# A helical minibinder against a bacterial SIS domain-containing protein

A leucine on the face of a helix offered the binder a nonpolar foothold on this target, a bacterial SIS domain-containing protein. The binder was a miniprotein of 89 residues. Every structure and every effect on binding described here was a computational prediction, not an experimental measurement.

Target sequence: MTDYLGDVEGLLRELQVGQILTLVERLAEGYRHDQQIFAFGNGGSAATATHFMEDLAKCIDYGPSRRRFRAISLCANVPLITAWANDTAYDNIFAEQLRNLVRAGDVVIGISGSGNSPNVVNAIRLANELGAHTVGLTGFDGGALRSVAREAIVVPCHNMQQVEDVHLVICHLVFCVLRDRDPEAA

Starting binder: GYTLEEAYEKADEIADKRGYSPKERERAREAAKELYDDGISLPTMVLLLRFHPRRADDDEDDEWNKRRRRAWRLLLILARAEAEEERRQ

That target leucine, Leu21, was initially contacted by binder Leu47, Leu48, Phe51 and Leu75, from helices 3 and 4. Each mutant was made from and compared with the template, meaning the best design so far. All substitutions were in the binder.

## Around target Val17

Arg18→Glu/Glu82→Leu was strongly disfavored by the calculation. Binder Arg18 had grazed the target's terminal Ala185 and Ala186, while Glu82 lay against target Gln16 and hydrogen-bonded to the Val17 backbone. Leucine's side chain cannot make that bond, but the mutant had no reliable placement, and the charge reversal at 18 may also have mattered.

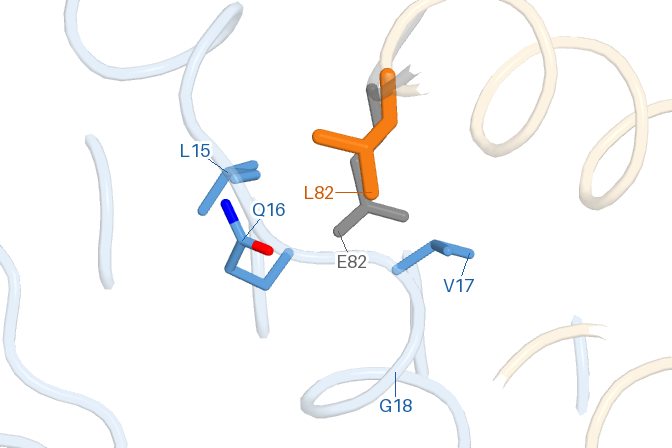
Glu82→Leu near target Gln16 and Val17, with the old side chain gray, the new one orange and target residues blue. The close-ups each come from a single predicted structure, whose polar contacts are dashed; only those that persist from model to model count as bonds in the text.

Arg50→Glu/Glu82→Arg was expected to reduce affinity sharply. Arg50, on helix 3, had formed a salt bridge with target Glu25, so glutamate there would face a like charge. Position 82 also changed sign and grew longer. No dependable binding mode emerged, and either reversal could have been responsible.

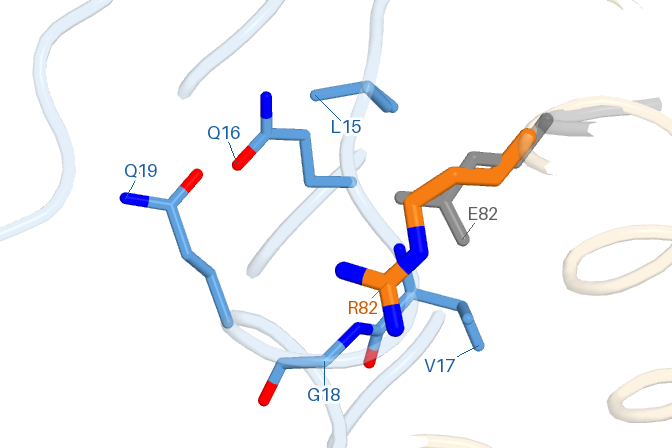
Glu82→Arg laid onto the earlier design's pose, near target Gln16 and Val17.

Thr44→Ile left predicted binding essentially unchanged. Threonine on helix 3 had only brushed target Val17, whereas the greasier isoleucine packed against it, as did binder Glu82. The extra contact brought no clear benefit, and the template kept threonine.

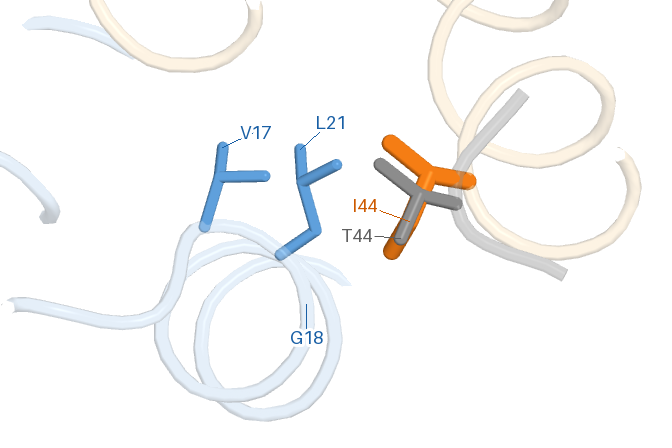
Thr44→Ile beside target Val17, Gly18 and Leu21.

## Along binder helix 4

With Arg70→Tyr/Glu82→Thr, predicted binding was reduced. Arg70 had paired with target Asp180, although it also sat near the like-charged Arg179. Tyrosine removed the charge, and threonine may have been too short to reach the backbone that Glu82 had bonded. The mutant's position on the target was uncertain.

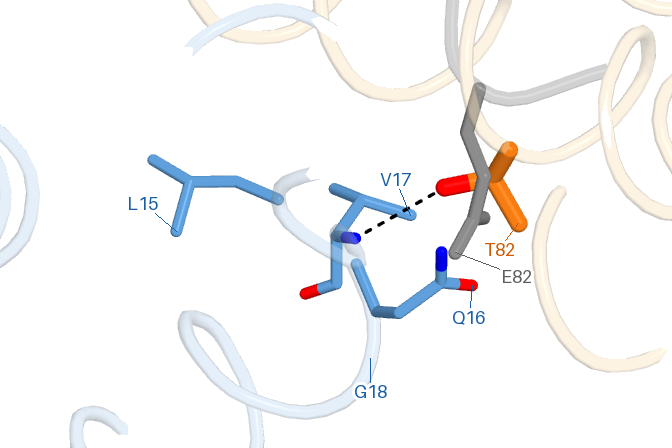
Glu82→Thr near target Gln16 and Val17.

Leu75→Ala was heavily disfavored by the calculation. Leu75 had packed against target Leu21 and Val177, and without it the binder found no convincing fit. Trimming leucine to a methyl group probably left a hole in the hydrophobic center of the interface.

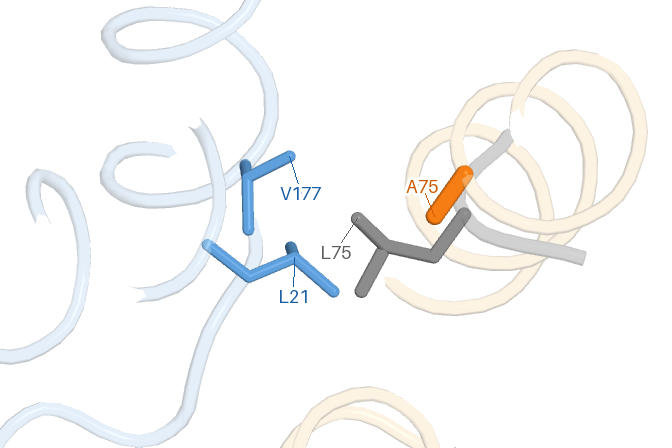
Leu75→Ala opposite target Leu21 and Val177.

For Leu75→Ala/Glu85→Gln, predicted binding again fell steeply. Glu85 had rested on target Arg13, near the like-charged Glu14. Neutralizing it did not make up for losing Leu75, and the complex remained poorly defined.

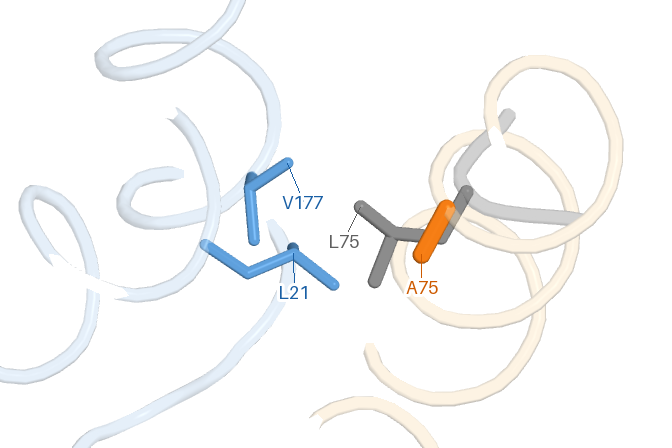
Leu75→Ala in the double mutant, with target Leu21 and Val177.

Arg70→Asn/Glu82→Asp was expected to reduce affinity. Asparagine could not keep the salt bridge to target Asp180. Aspartate preserved the charge at 82 but was one methylene shorter, perhaps too short for the Val17 backbone. No trustworthy model was available to distinguish these explanations.

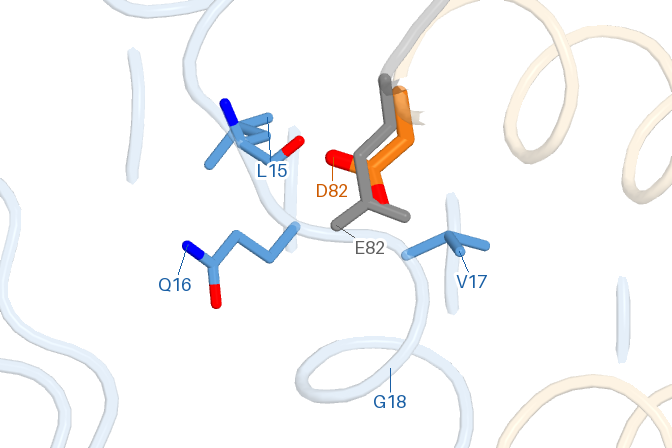
Glu82→Asp near target Gln16 and Val17.

Glu85→Gln alone made little difference to predicted binding and was not kept. Glutamine lay against target Glu14 instead of Arg13, without the like-charge pairing. This neutral result pointed to Leu75→Ala as the damaging part of the earlier double mutant.

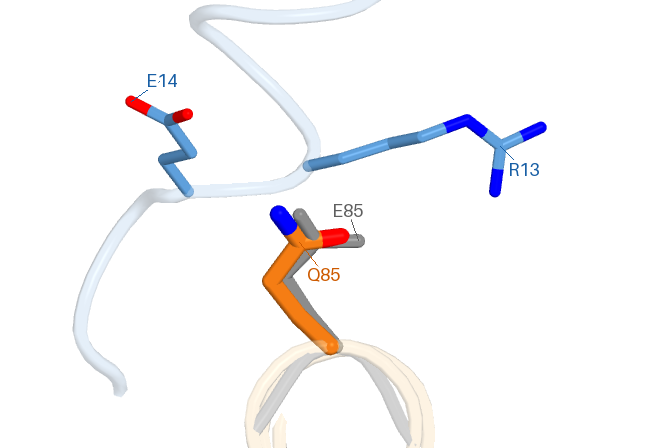
Glu85→Gln beside target Arg13 and Glu14.

## The charged edges of the site

Lys17→Arg/Arg50→Lys was favored by the calculation and became the template. On helix 1, both residues at 17 merely skimmed target Ala186. Lys50 was only in marginal contact with target Glu25, where arginine had made a salt bridge. Both positive charges were preserved, but the contacts did not explain the gain.

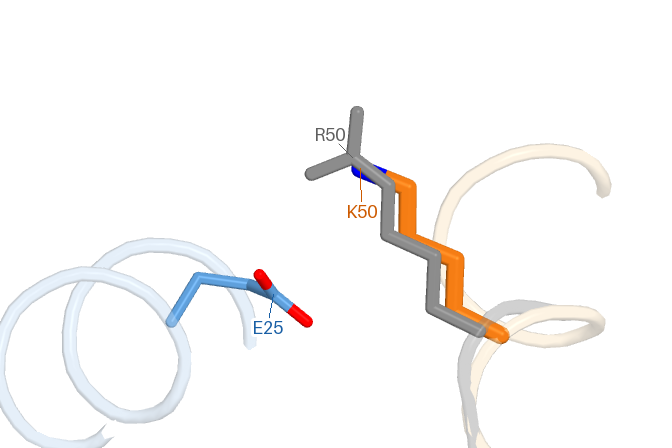
Arg50→Lys near target Glu25.

Arg67→His/Glu82→His/Arg88→Gln greatly reduced predicted binding. In the template, Arg67 packed on target Asp180, Glu82 still bonded the Val17 backbone, and Arg88 sat near the like-charged target Arg13. The mutant could not be placed with confidence. Any relief of repulsion at 88 may have been outweighed by the shorter, stiffer histidines.

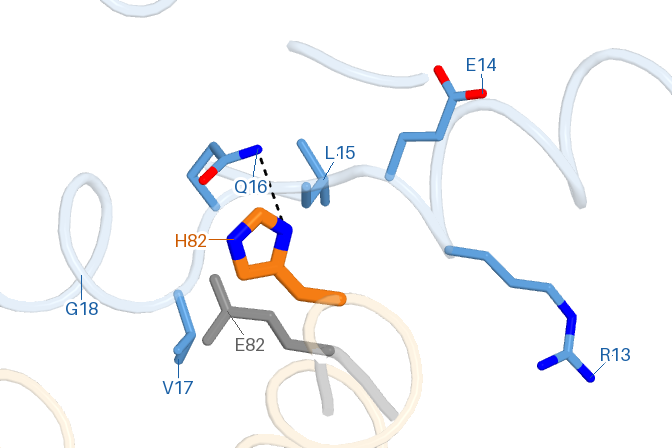
Glu82→His beside the target stretch from Arg13 to Gly18.

Predicted binding stayed about level with Glu85→Arg, which was not adopted. Arginine replaced a like-charge pairing with a salt bridge to target Glu14 and hydrogen-bonded to the Arg13 and Leu15 backbones. Such bonds at an exposed edge compete with water, which may be why acidic, neutral and basic residues performed alike here.

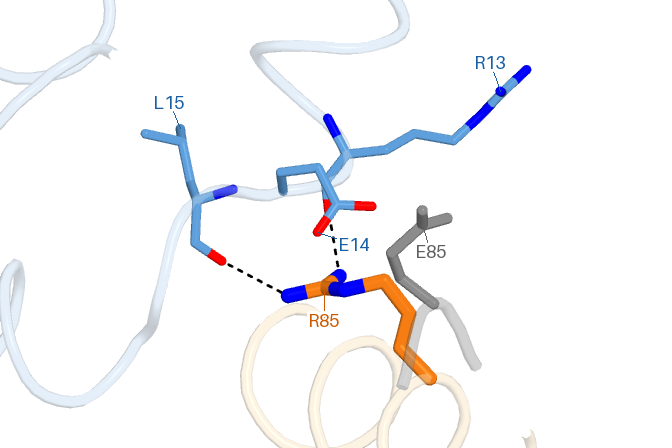
Glu85→Arg with target Arg13, Glu14 and Leu15.

## The target's C-terminal tail

Arg18→His/Ser41→Asp was disfavored by the calculation. Arg18 had hydrogen-bonded to the backbone of target Ala186, whereas histidine only packed against that residue. Position 41, in a binder loop, made no persistent target contact either way. The lost bond or an indirect effect of the new loop charge could have contributed.

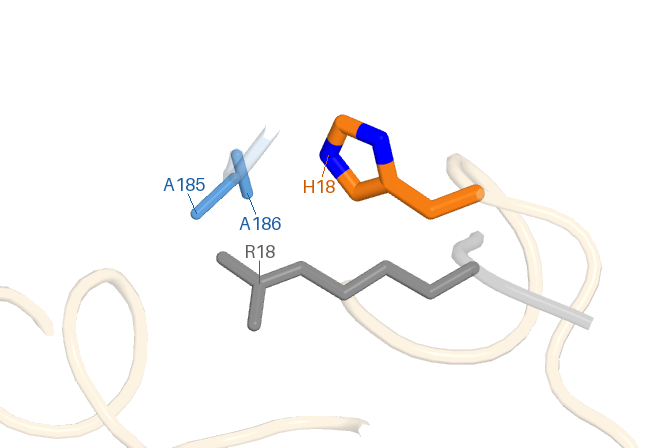
Arg18→His near target Ala185 and Ala186.

Arg18→His/Leu74→Thr/Glu82→Gln was expected to enhance affinity and became the template. The binder shifted, and His18 now hydrogen-bonded to the backbones of target Glu184, Ala185 and Ala186, packing on the alanines. Thr74 kept leucine's contact with target Leu173. Gln82 left Gln16 and Val17 and bonded to the Leu15 backbone, which may have suited a side chain with glutamate's reach and an amide donor.

Elsewhere, binder Leu47 gained packing on Glu25, and Lys50 made a backbone hydrogen bond with Arg181 while approaching the like-charged Arg32. Binder Trp64 left target Tyr62, and Arg67's packing and Arg68's backbone bond with Asp180 were lost. No single substitution could be credited, and His18 had now appeared in both a favored and a disfavored mutant.

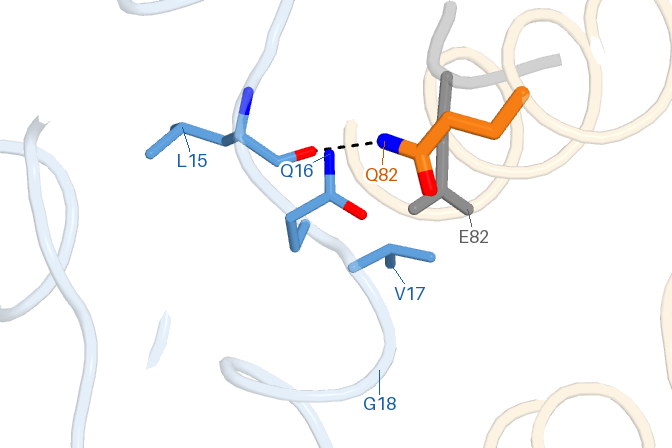
Glu82→Gln beside target Leu15, Gln16 and Val17.

With His52→Asp/Ala79→Ser, predicted binding improved, and both substitutions were carried forward. His52, in a loop, had made a backbone hydrogen bond with target Arg181, which aspartate only grazed. On helix 4, serine touched target Val17 more lightly than alanine had, and binder Arg68 lost a salt bridge to Asp180. A negative charge near Arg181 might have helped, but these looser contacts gave no clear explanation.

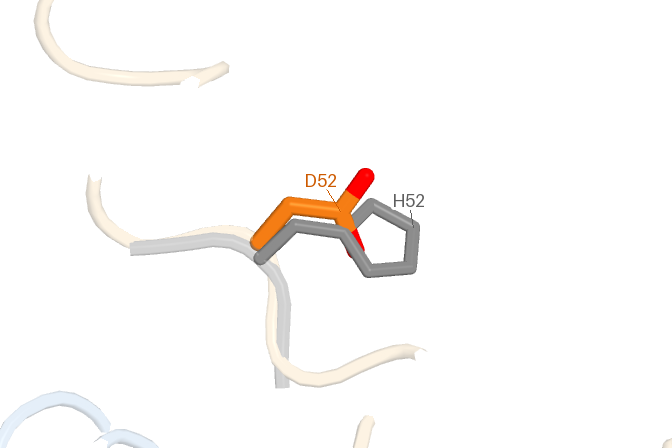
His52→Asp, with no target residue close enough to be drawn.

## The central helices and their surroundings

Leu78→Phe/Gln82→Leu was expected to reduce affinity severely. Leu78 had packed on target Arg13 and Val17, and Gln82 had bonded to the Arg13 and Leu15 backbones. The mutant had no well-defined binding mode. Phenylalanine may have crowded the surface, while leucine, as before, offered the target backbone no polar partner.

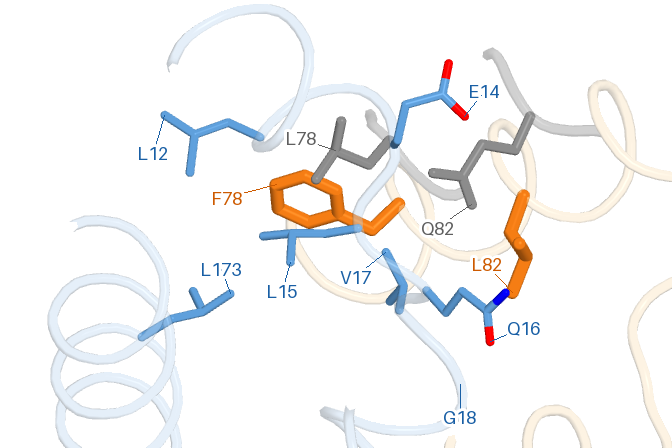
Leu78→Phe/Gln82→Leu with the target region from Leu12 to Gly18 and Leu173.

The calculation strongly disfavored Leu47→Trp/Ala71→Asn. Leu47 had fitted against target Leu21 and Glu25, and Ala71 against Cys176. No credible complex was obtained. Both replacements were larger and asparagine was also polar, so either may have disrupted close packing.

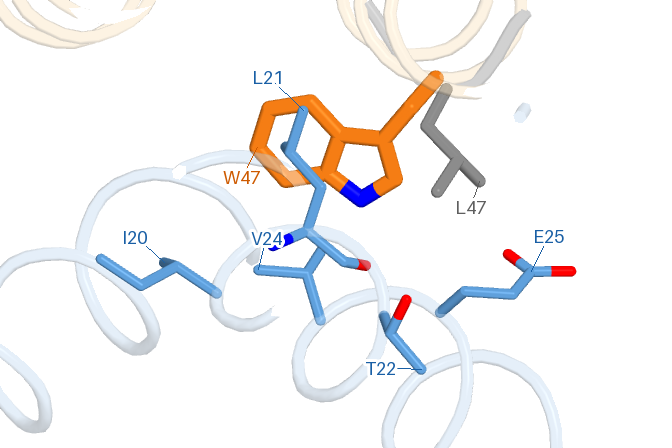
Leu47→Trp laid onto the earlier design's pose, near target Leu21, Val24 and Glu25.

Arg69→Ile improved predicted binding and was kept. Arginine on helix 4 had made only glancing contact with target Asp180, and isoleucine had no steady target contact. The gain may have been indirect, perhaps from easing repulsion within an arginine-rich stretch of the binder.

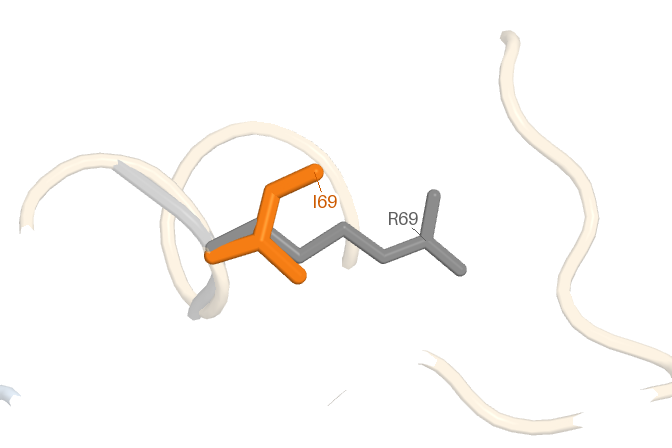
Arg69→Ile, with no target residue near enough to be shown.

## The interface as a whole

The best design carried Lys17→Arg/Arg18→His/Arg50→Lys/His52→Asp/Arg69→Ile/Leu74→Thr/Ala79→Ser/Glu82→Gln. Its interface was modelled confidently, and its predicted binding was far better than the starting binder's.

Final binder: GYTLEEAYEKADEIADRHGYSPKERERAREAAKELYDDGISLPTMVLLLKFDPRRADDDEDDEWNKRRIRAWRTLLILSRAQAEEERRQ

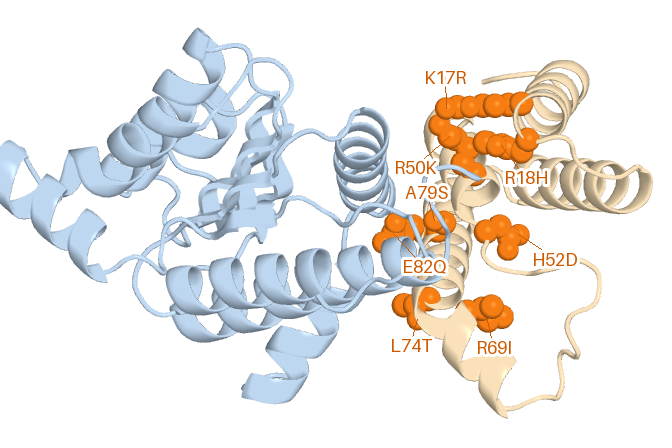
The final complex, with the target pale blue, the binder pale orange and side chains that differ from the start as orange spheres.

The predictions favored a closely fitted hydrophobic center over target Val17, Ile20, Leu21, Val24 and Val177. Binder Leu75 had the most direct support, alongside Leu47, Leu48 and Leu78, with Ala71 against Cys176. Phe51, never varied, provided an aromatic ring spanning both target helices.

Around that center, the favored designs used polar side chains: Gln82 for the Arg13 and Leu15 backbones, His18 for the tail backbone, and Lys50, which in the final model formed a salt bridge with Glu25. Each arrived with other substitutions, so their individual value remained uncertain.

The calculations argued against shrinking Leu75. More tentatively, they argued against bulkier residues at 47, 71 and 78, an acid facing Glu25, and residues other than glutamate or glutamine at 82. Added contacts at 44 and 85 brought no clear predicted gain, whereas a substitution at 69, just outside the interface, did.